Fitting a miniprotein to the helical surface of FlaF

The flagellar biosynthesis regulatory protein FlaF from Magnetospirillum posed a problem of mixed chemistry. Its helices displayed leucines, isoleucines and aromatic rings alongside asparagines, glutamates and arginines, so a binder had to cover greasy surface without leaving polar groups buried and unpaired. All structures and binding changes described here came from a computational model judging predicted interfaces, not from measurement.

The target sequence was: MTVNAYDQTQRDMSTGRAVEARALSRCAIALNDAMTSKEPEALYDAVSLNYRLWLLFYSEIEKNQVDLPPQIRNNVIALASYVVSSAPRAFSGETKVLETLININRNIAAGLMETPPGAAKAAPATQPGEQVPFQSTMA

The starting binder, a helical miniprotein of 63 residues, was: QNPLINNAELQKRSARIWASSITPEAQRKRAKKIRKLFGEVDDDDDDDDDDEELALEFLALNA

Backbone model:
Amino acid sequence: MTVNAYDQTQRDMSTGRAVEARALSRCAIALNDAMTSKEPEALYDAVSLNYRLWLLFYSEIEKNQVDLPPQIRNNVIALASYVVSSAPRAFSGETKVLETLININRNIAAGLMETPPGAAKAAPATQPGEQVPFQSTMA
Amino acid sequence: QNPLINNAELQKRSARIWASSITPEAQRKRAKKIRKLFGEVDDDDDDDDDDEELALEFLALNA
């Protein structure tokens, strides 16, 4: 199935931070599995992966001097700070910290995949069952 | 501490605004860094020195 031209036409709407959102979701799944199993290797892998992902986010925000409102910049940095400072407790399997990390990752992933408030562009609408894009009644 | 840590709606709102901040030239670099992190590409070292310096500074402020 060749969809390359289709993807390029929609690059603004489908390629923003979807990679980050998927990474956050994968980390949330790994954290949840590790929290449930309490296996030391699973905790180490999941917490380390999540910690390093958030360091990448921090680095991008510090290097990328874009039009990010200071409140939002500070919010993302505060989340990264929590991830870093809570890591020892997460490595030890503390359920409350792991639940907080899972929730943060899921919430940020969800927000990254939502349509921004001031940029409601022609995003593809996805429906259950048949793939019928561009339904005006669904807007 | 910071109420943001447990506020799902504020987290989602912050992420929506953050999502609009990406530049086109940074997209591909970000995807590569993330793939490297997940073990899909581990030979790429284009951006490692900037990331390491920022991470060390961040750790010092939060340790």

Each design added a few swaps to the best binder so far, called the reference. Swaps always refer to binder residues.

When Gln11Ile and Ile17Thr were introduced, predicted binding held steady. In the binder's first helix, Gln11 had lain against target Leu79, Ile104 and Asn107, hydrogen bonding to the asparagine. Isoleucine gave up that bond but reached target Ile108, perhaps an even trade of polar for nonpolar contact. Thr17 kept its predecessor's contacts with target Pro69 and Ile72. The starting binder remained the reference.

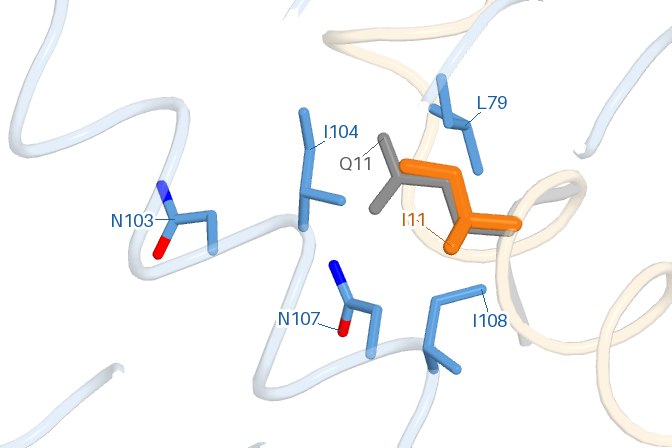
Gln11Ile, with the old side chain in gray, the new one in orange, and target Leu79, Asn103, Ile104, Asn107 and Ile108 in blue. In every panel, a dashed line is a polar contact in that particular model; the text follows the consensus of the predictions, so the two can differ.

The Arg16His and Phe58Arg form of the binder was predicted to grip the target about as tightly as the reference. His16 still touched target Glu114, without arginine's salt bridge. In the third helix, Phe58 had rested on a patch including target Leu55, Tyr58 and Val84, whereas Arg58 found no lasting partner. That patch therefore seemed to contribute little. Neither swap was kept.

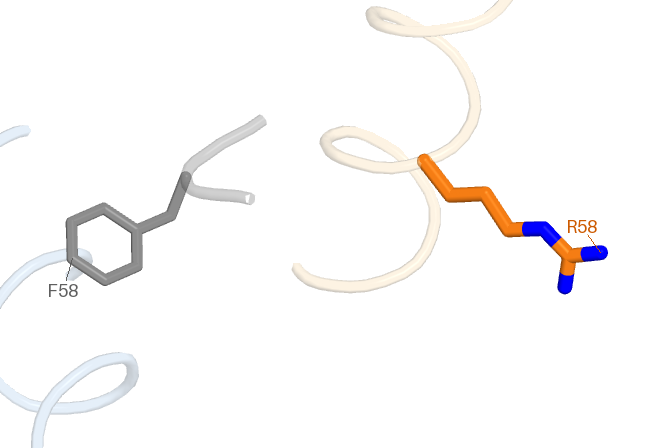
Phe58Arg, with the old binder laid onto the new pose and no target residue near enough to draw.

The Ala8Pro, Ser21Leu and Leu37Val variant looked, in the model, neither better nor worse than the reference. Binder position 8 only grazed the target in either form. Leu21 added target Pro69 to an existing contact with Leu68. In the second helix, Leu37 had spanned target Leu49, Arg52, Leu53 and Leu56, while the shorter valine held only Arg52. The gain may have offset the loss, and the reference stood.

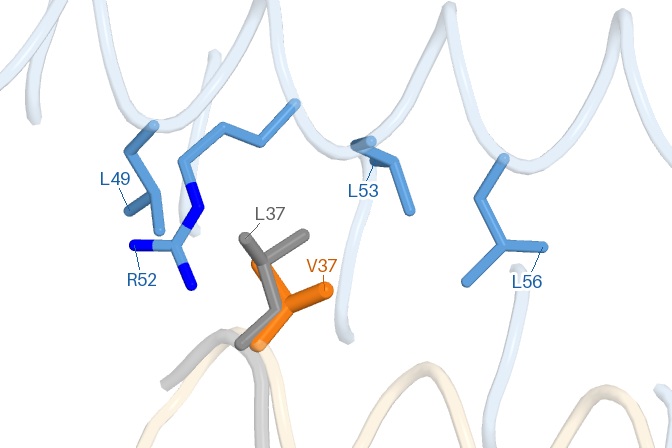
Leu37Val beside target Leu49, Arg52, Leu53 and Leu56.

Leu4Phe, Arg16Ile and Phe38Leu gave predicted binding that was probably indistinguishable from the reference. Phe4 kept the contacts with target Asn75 and Leu79, and Ile16 stayed against target Gly111 and Glu114 without the salt bridge. Phe38 had covered target Ala23, Arg26, Cys27 and Leu49, but leucine reached only Ala23. Neither that ring nor the salt bridge appeared essential. These swaps were set aside.

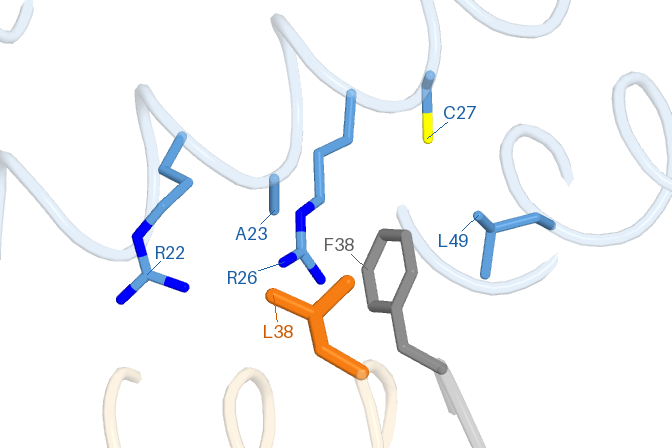
Phe38Leu beside target Arg22, Ala23, Arg26, Cys27 and Leu49.

Within the binder, Leu4Val and Phe38Met increased predicted affinity for the target. Val4 still met target Asn75 and Leu79, and nearby binder residues Asn2 and Ile5 gained contact with target Ala78. Met38 reached everything the phenylalanine had. A smaller residue may have let the opening loop settle closer, or flexible methionine may have fitted better than a rigid ring, but the effects could not be separated. This design became the reference.

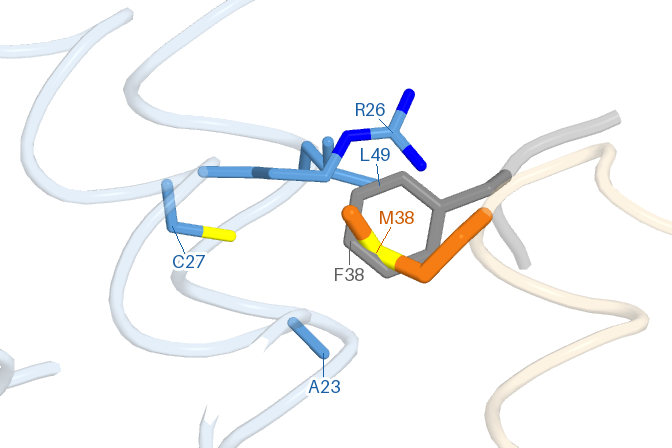
Phe38Met beside target Ala23, Arg26, Cys27 and Leu49.

Introducing Asn6Gln, Gln11Glu and Ala55Leu made predicted binding much looser. Binder position 6 lost a marginal contact, and Leu55 gained packing against target Leu55 and Ser59. Glu11 preserved the hydrogen bond to target Asn107 but lost Ile104, while binder Val4 came away from target Asn75 and Leu79. A carboxylate is costly to strip of water beside nonpolar surface, which made Glu11 a plausible, though unproven, cause. The swaps were dropped.

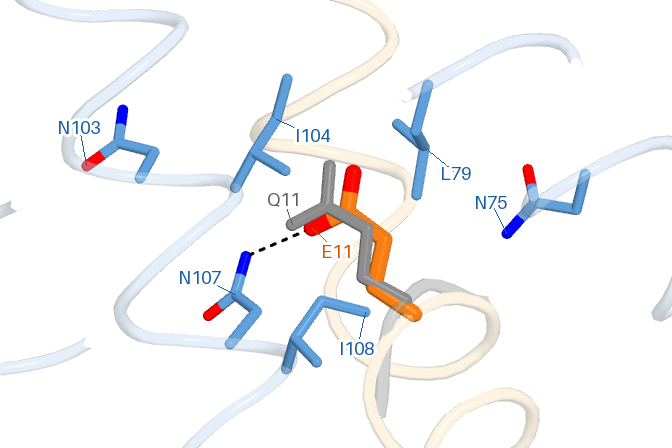
Gln11Glu among target residues including Leu79, Ile104, Asn107 and Ile108.

The Ser14Thr, Ser20Ala and Asp51Gln form was modelled as gripping the target more tightly. Thr14 retained serine's hydrogen bond to target Asn75 and shifted its packing from Ile72 onto that asparagine. Ala20 made no lasting contact, though alanine generally stabilizes a helix better than serine. Gln51 surrendered a salt bridge to target Lys63 and only brushed Arg52, while binder Arg30 gained contact with target Phe57. No single swap could be credited, and all three entered the new reference.

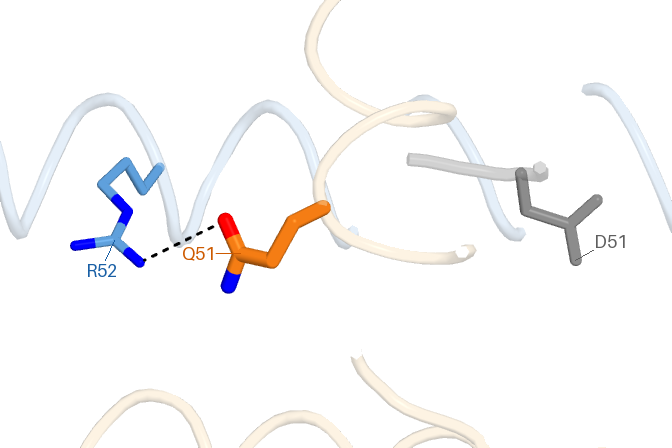
Asp51Gln near target Arg52, with the old binder laid onto the new pose.

The Val4Phe, Arg30His and Glu57Asn variant looked like a far worse binder in the prediction. Arg30 had formed a salt bridge with target Glu20, and the mostly neutral histidine offered a hydrogen bond instead. Phe4 kept valine's partners, but binder Asn2 and Ile5 lost target Ala78. Binder position 57 stayed off the interface. Since Phe4 had been tolerated earlier, the lost charge pair seemed the likelier cause, though undoing Val4 may have added to it. The reference was unchanged.

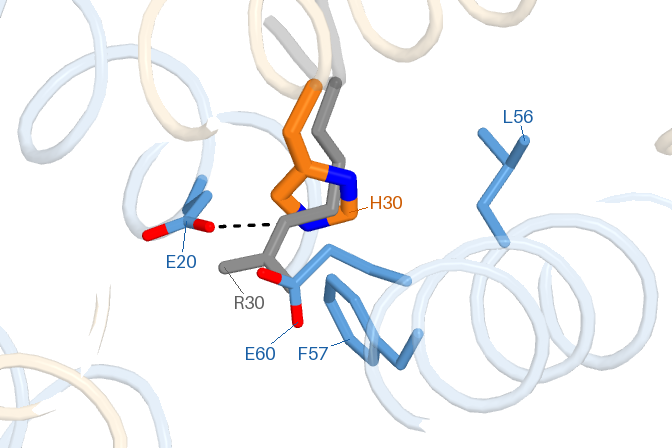
Arg30His beside target Glu20, Leu56, Phe57 and Glu60.

Arg16Glu, Met38Glu and Glu40Ala came out of the calculation as probably looser than the reference. Glu16 put a negative charge near target Glu114, where arginine had made a salt bridge. Glu38 stayed on target Ala23 and Arg26 but lost Leu49, and Ala40 gave up salt bridges to target Arg22 and Arg26. Poorer charge matching and less nonpolar coverage could both have contributed. None was carried forward.

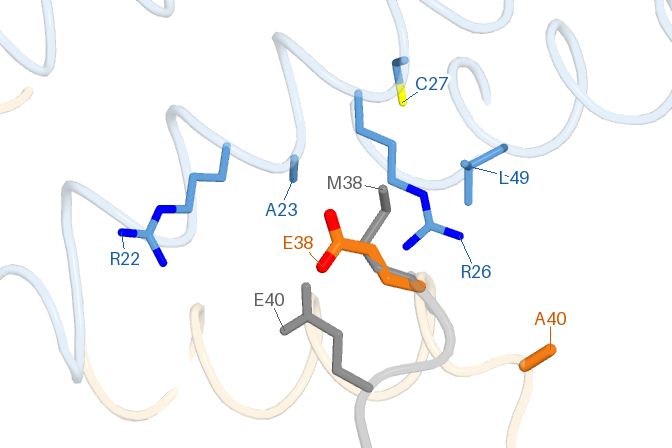
Met38Glu and Glu40Ala beside target Arg22, Ala23, Arg26, Cys27 and Leu49.

Together, Asn2Ser, Ile5Met and Met38Trp decreased the binder's computed affinity. Ser2 and Met5 both loosened the opening loop's contact with target Ala78. Trp38 added target Cys27 to methionine's partners, but binder Glu40 lost its salt bridge to target Arg22. The larger ring's extra coverage apparently did not outweigh these losses, and the reference stayed.

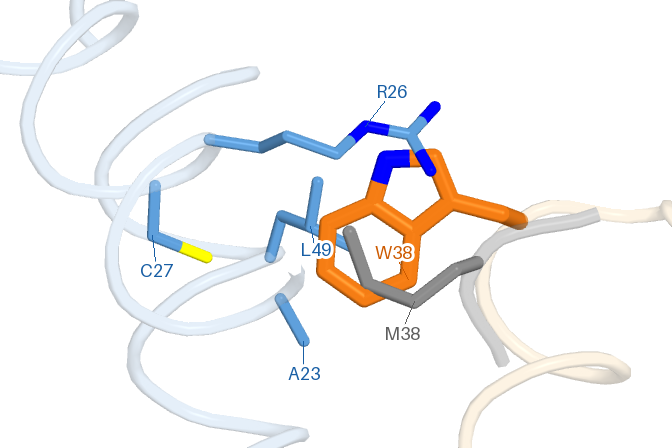
Met38Trp beside target Ala23, Arg26, Cys27 and Leu49.

With Ala15Pro, Leu37Ile and Glu57Arg introduced, the model showed much looser binding. Pro15 met the same target residues as alanine, Ile108, Gly111 and Leu112, so its contacts revealed no problem. Proline, however, lacks the backbone hydrogen a helix needs, and may have strained this one. Ile37 lost target Leu49 and Leu53, while Arg57 merely skimmed target Tyr58. Valine had shed more contact at binder position 37 without a net penalty, which pointed toward the proline. The design was discarded.

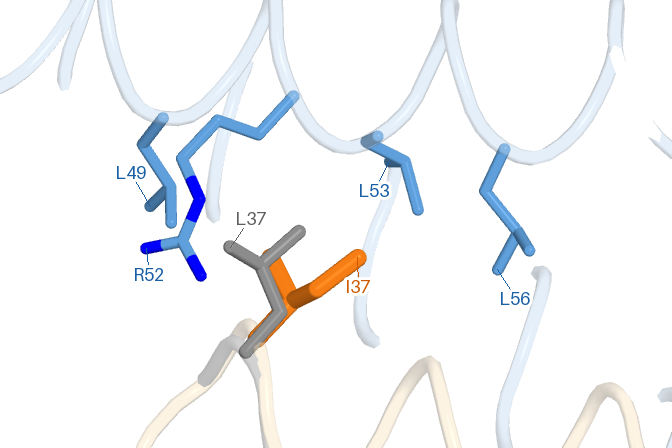
Leu37Ile beside target Leu49, Arg52, Leu53 and Leu56.

The Leu37Phe and Glu57Arg form was expected to grip the target less tightly. Phe37 kept target Leu49, Arg52 and Leu53 but lost Leu56. Its binder neighbours suffered too, with Lys33 leaving target Leu56 and Met38 leaving target Leu49. Because Arg57 had no stable partner, a ring too bulky for the site was the simpler reading. Neither swap was retained.

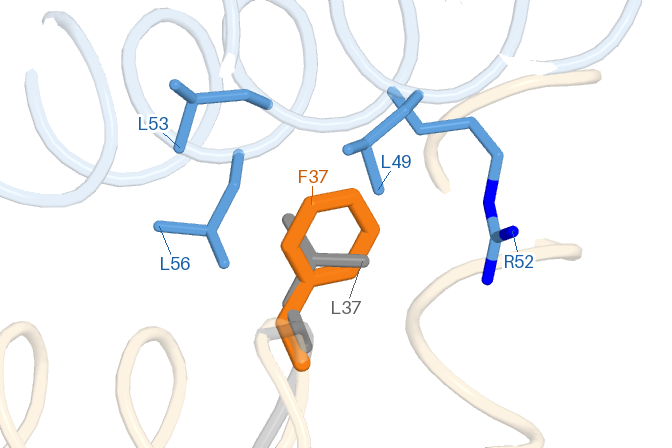
Leu37Phe beside target Leu49, Arg52, Leu53 and Leu56.

The Gln11Asp, Ile34Leu and Phe58His variant looked like a much weaker binder in the model. Asp11 lost target Ile104 and the hydrogen bond to Asn107. Leu34 exchanged target Leu53 and Phe57 for Leu56, and His58 left target Leu55 and Val84. Removing Phe58 had been harmless before, whereas an acid at binder position 11 had now twice accompanied a large drop. That cast suspicion on Asp11 without clearing Leu34. The reference held.

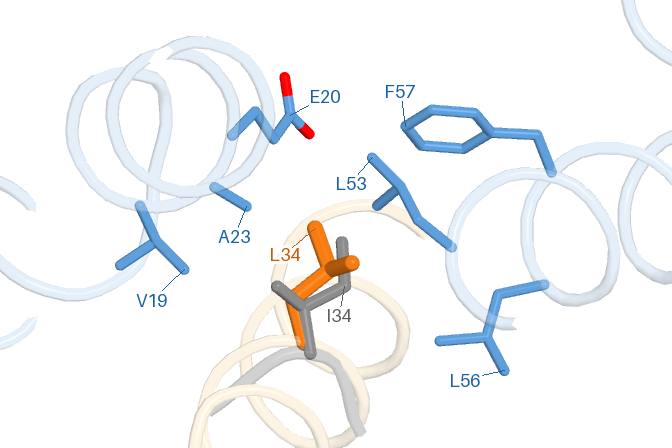
Ile34Leu among target Val19, Glu20, Ala23, Leu53, Leu56 and Phe57.

For Val4Ala, Ala19Ser and Leu37Ala, the prediction was probably far looser binding. Ala4 lost target Leu79, Ser19 lost target Leu112, and Ala37 scarcely reached the patch that leucine had filled. Each swap withdrew contact from a target leucine, and new hydrogen bonds between binder Trp18 and target Gln65 evidently did not compensate. These swaps were also left behind.

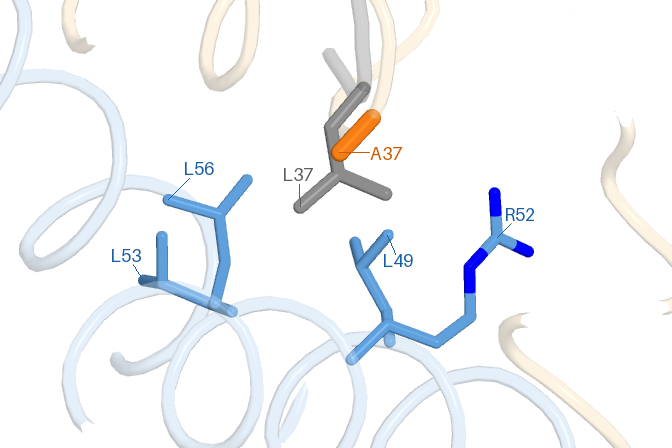
Leu37Ala beside target Leu49, Arg52, Leu53 and Leu56.

Within the binder's second helix, Lys29Arg, Ile34Val and Arg35Leu increased predicted affinity. Arg29 just reached target Asn64, where lysine had made no lasting contact. Val34 kept target Val19, Glu20 and Leu53 and traded Phe57 for Leu56. Leu35 lay on target Val19, as arginine had. Leucine may have suited that nonpolar neighbour better, especially as Arg35 had approached the like-charged target Arg22 in some earlier structures, but the contacts did not settle the cause. All three swaps passed into the reference.

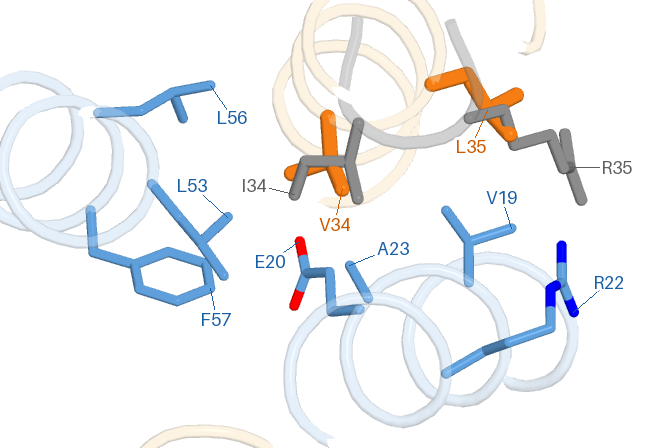
Ile34Val and Arg35Leu among target residues including Val19, Glu20, Arg22, Leu53 and Leu56.

When Ile17Thr and Ile22Leu were introduced, predicted binding loosened. Thr17 held target Ile72 but lost Pro69. Leu22 lost isoleucine's faint contacts with target Met13 and Val66, and binder Pro24 and Gln27 slipped off target Thr9 and Met13, respectively. Ile17Thr had been tolerated in another combination, so a shift around the loop at binder position 22 was a reasonable suspect. Neither swap was kept.

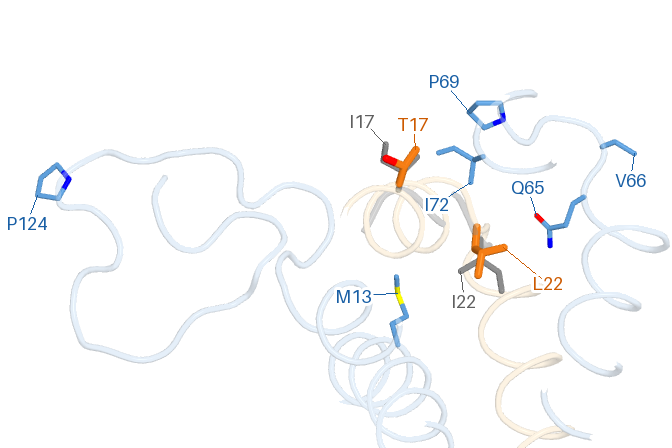
Ile17Thr and Ile22Leu near target residues including Met13, Val66, Pro69 and Ile72.

The best design overall thus carried Leu4Val, Ser14Thr, Ser20Ala, Lys29Arg, Ile34Val, Arg35Leu, Phe38Met and Asp51Gln. It was predicted to bind far better than the start, with a confidently modelled interface.

Its sequence was: QNPVINNAELQKRTARIWAASITPEAQRRRAKKVLKLMGEVDDDDDDDDDQEELALEFLALNA

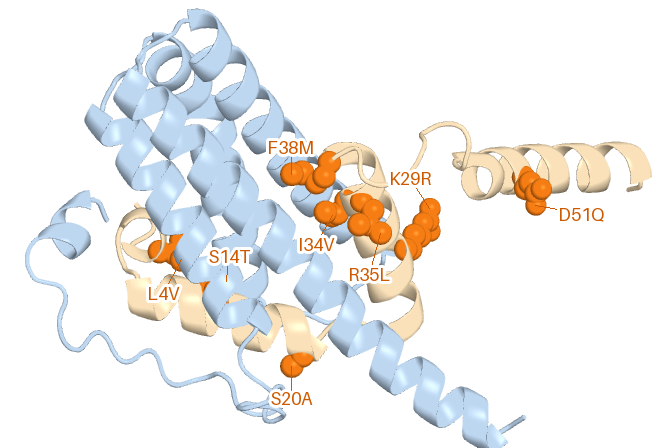
The final complex, with the target in pale blue, the binder in pale orange and the side chains that differ from the start as orange spheres.

The predictions favored a binder that worked through its opening loop and first two helices, with the third helix making no steady contact in the end. In the loop, Val4 and Ile5 covered target Leu79. In the first helix, Gln11 and Thr14 hydrogen bonded to target Asn107 and Asn75, small Ala15 sat against target Gly111, and Trp18, which was never varied, covered target Phe57, Ile61, Leu68 and Val76. Along the second helix, the favored pattern was moderately sized nonpolar side chains, Val34, Leu35, Leu37 and Met38, flanked by matched charges: binder Arg30 against target Glu20, and binder Glu40 against target Arg22 and Arg26.

The predictions disfavored designs with an acid at binder position 11, 16 or 38, proline at 15, histidine at 30, alanine or phenylalanine at 37, or tryptophan at 38. Because swaps always came in groups, each warning remained an inference. Taken together, they favored covering FlaF's nonpolar patches snugly, without excess bulk, while keeping the helices intact and pairing the charges beside the second helix.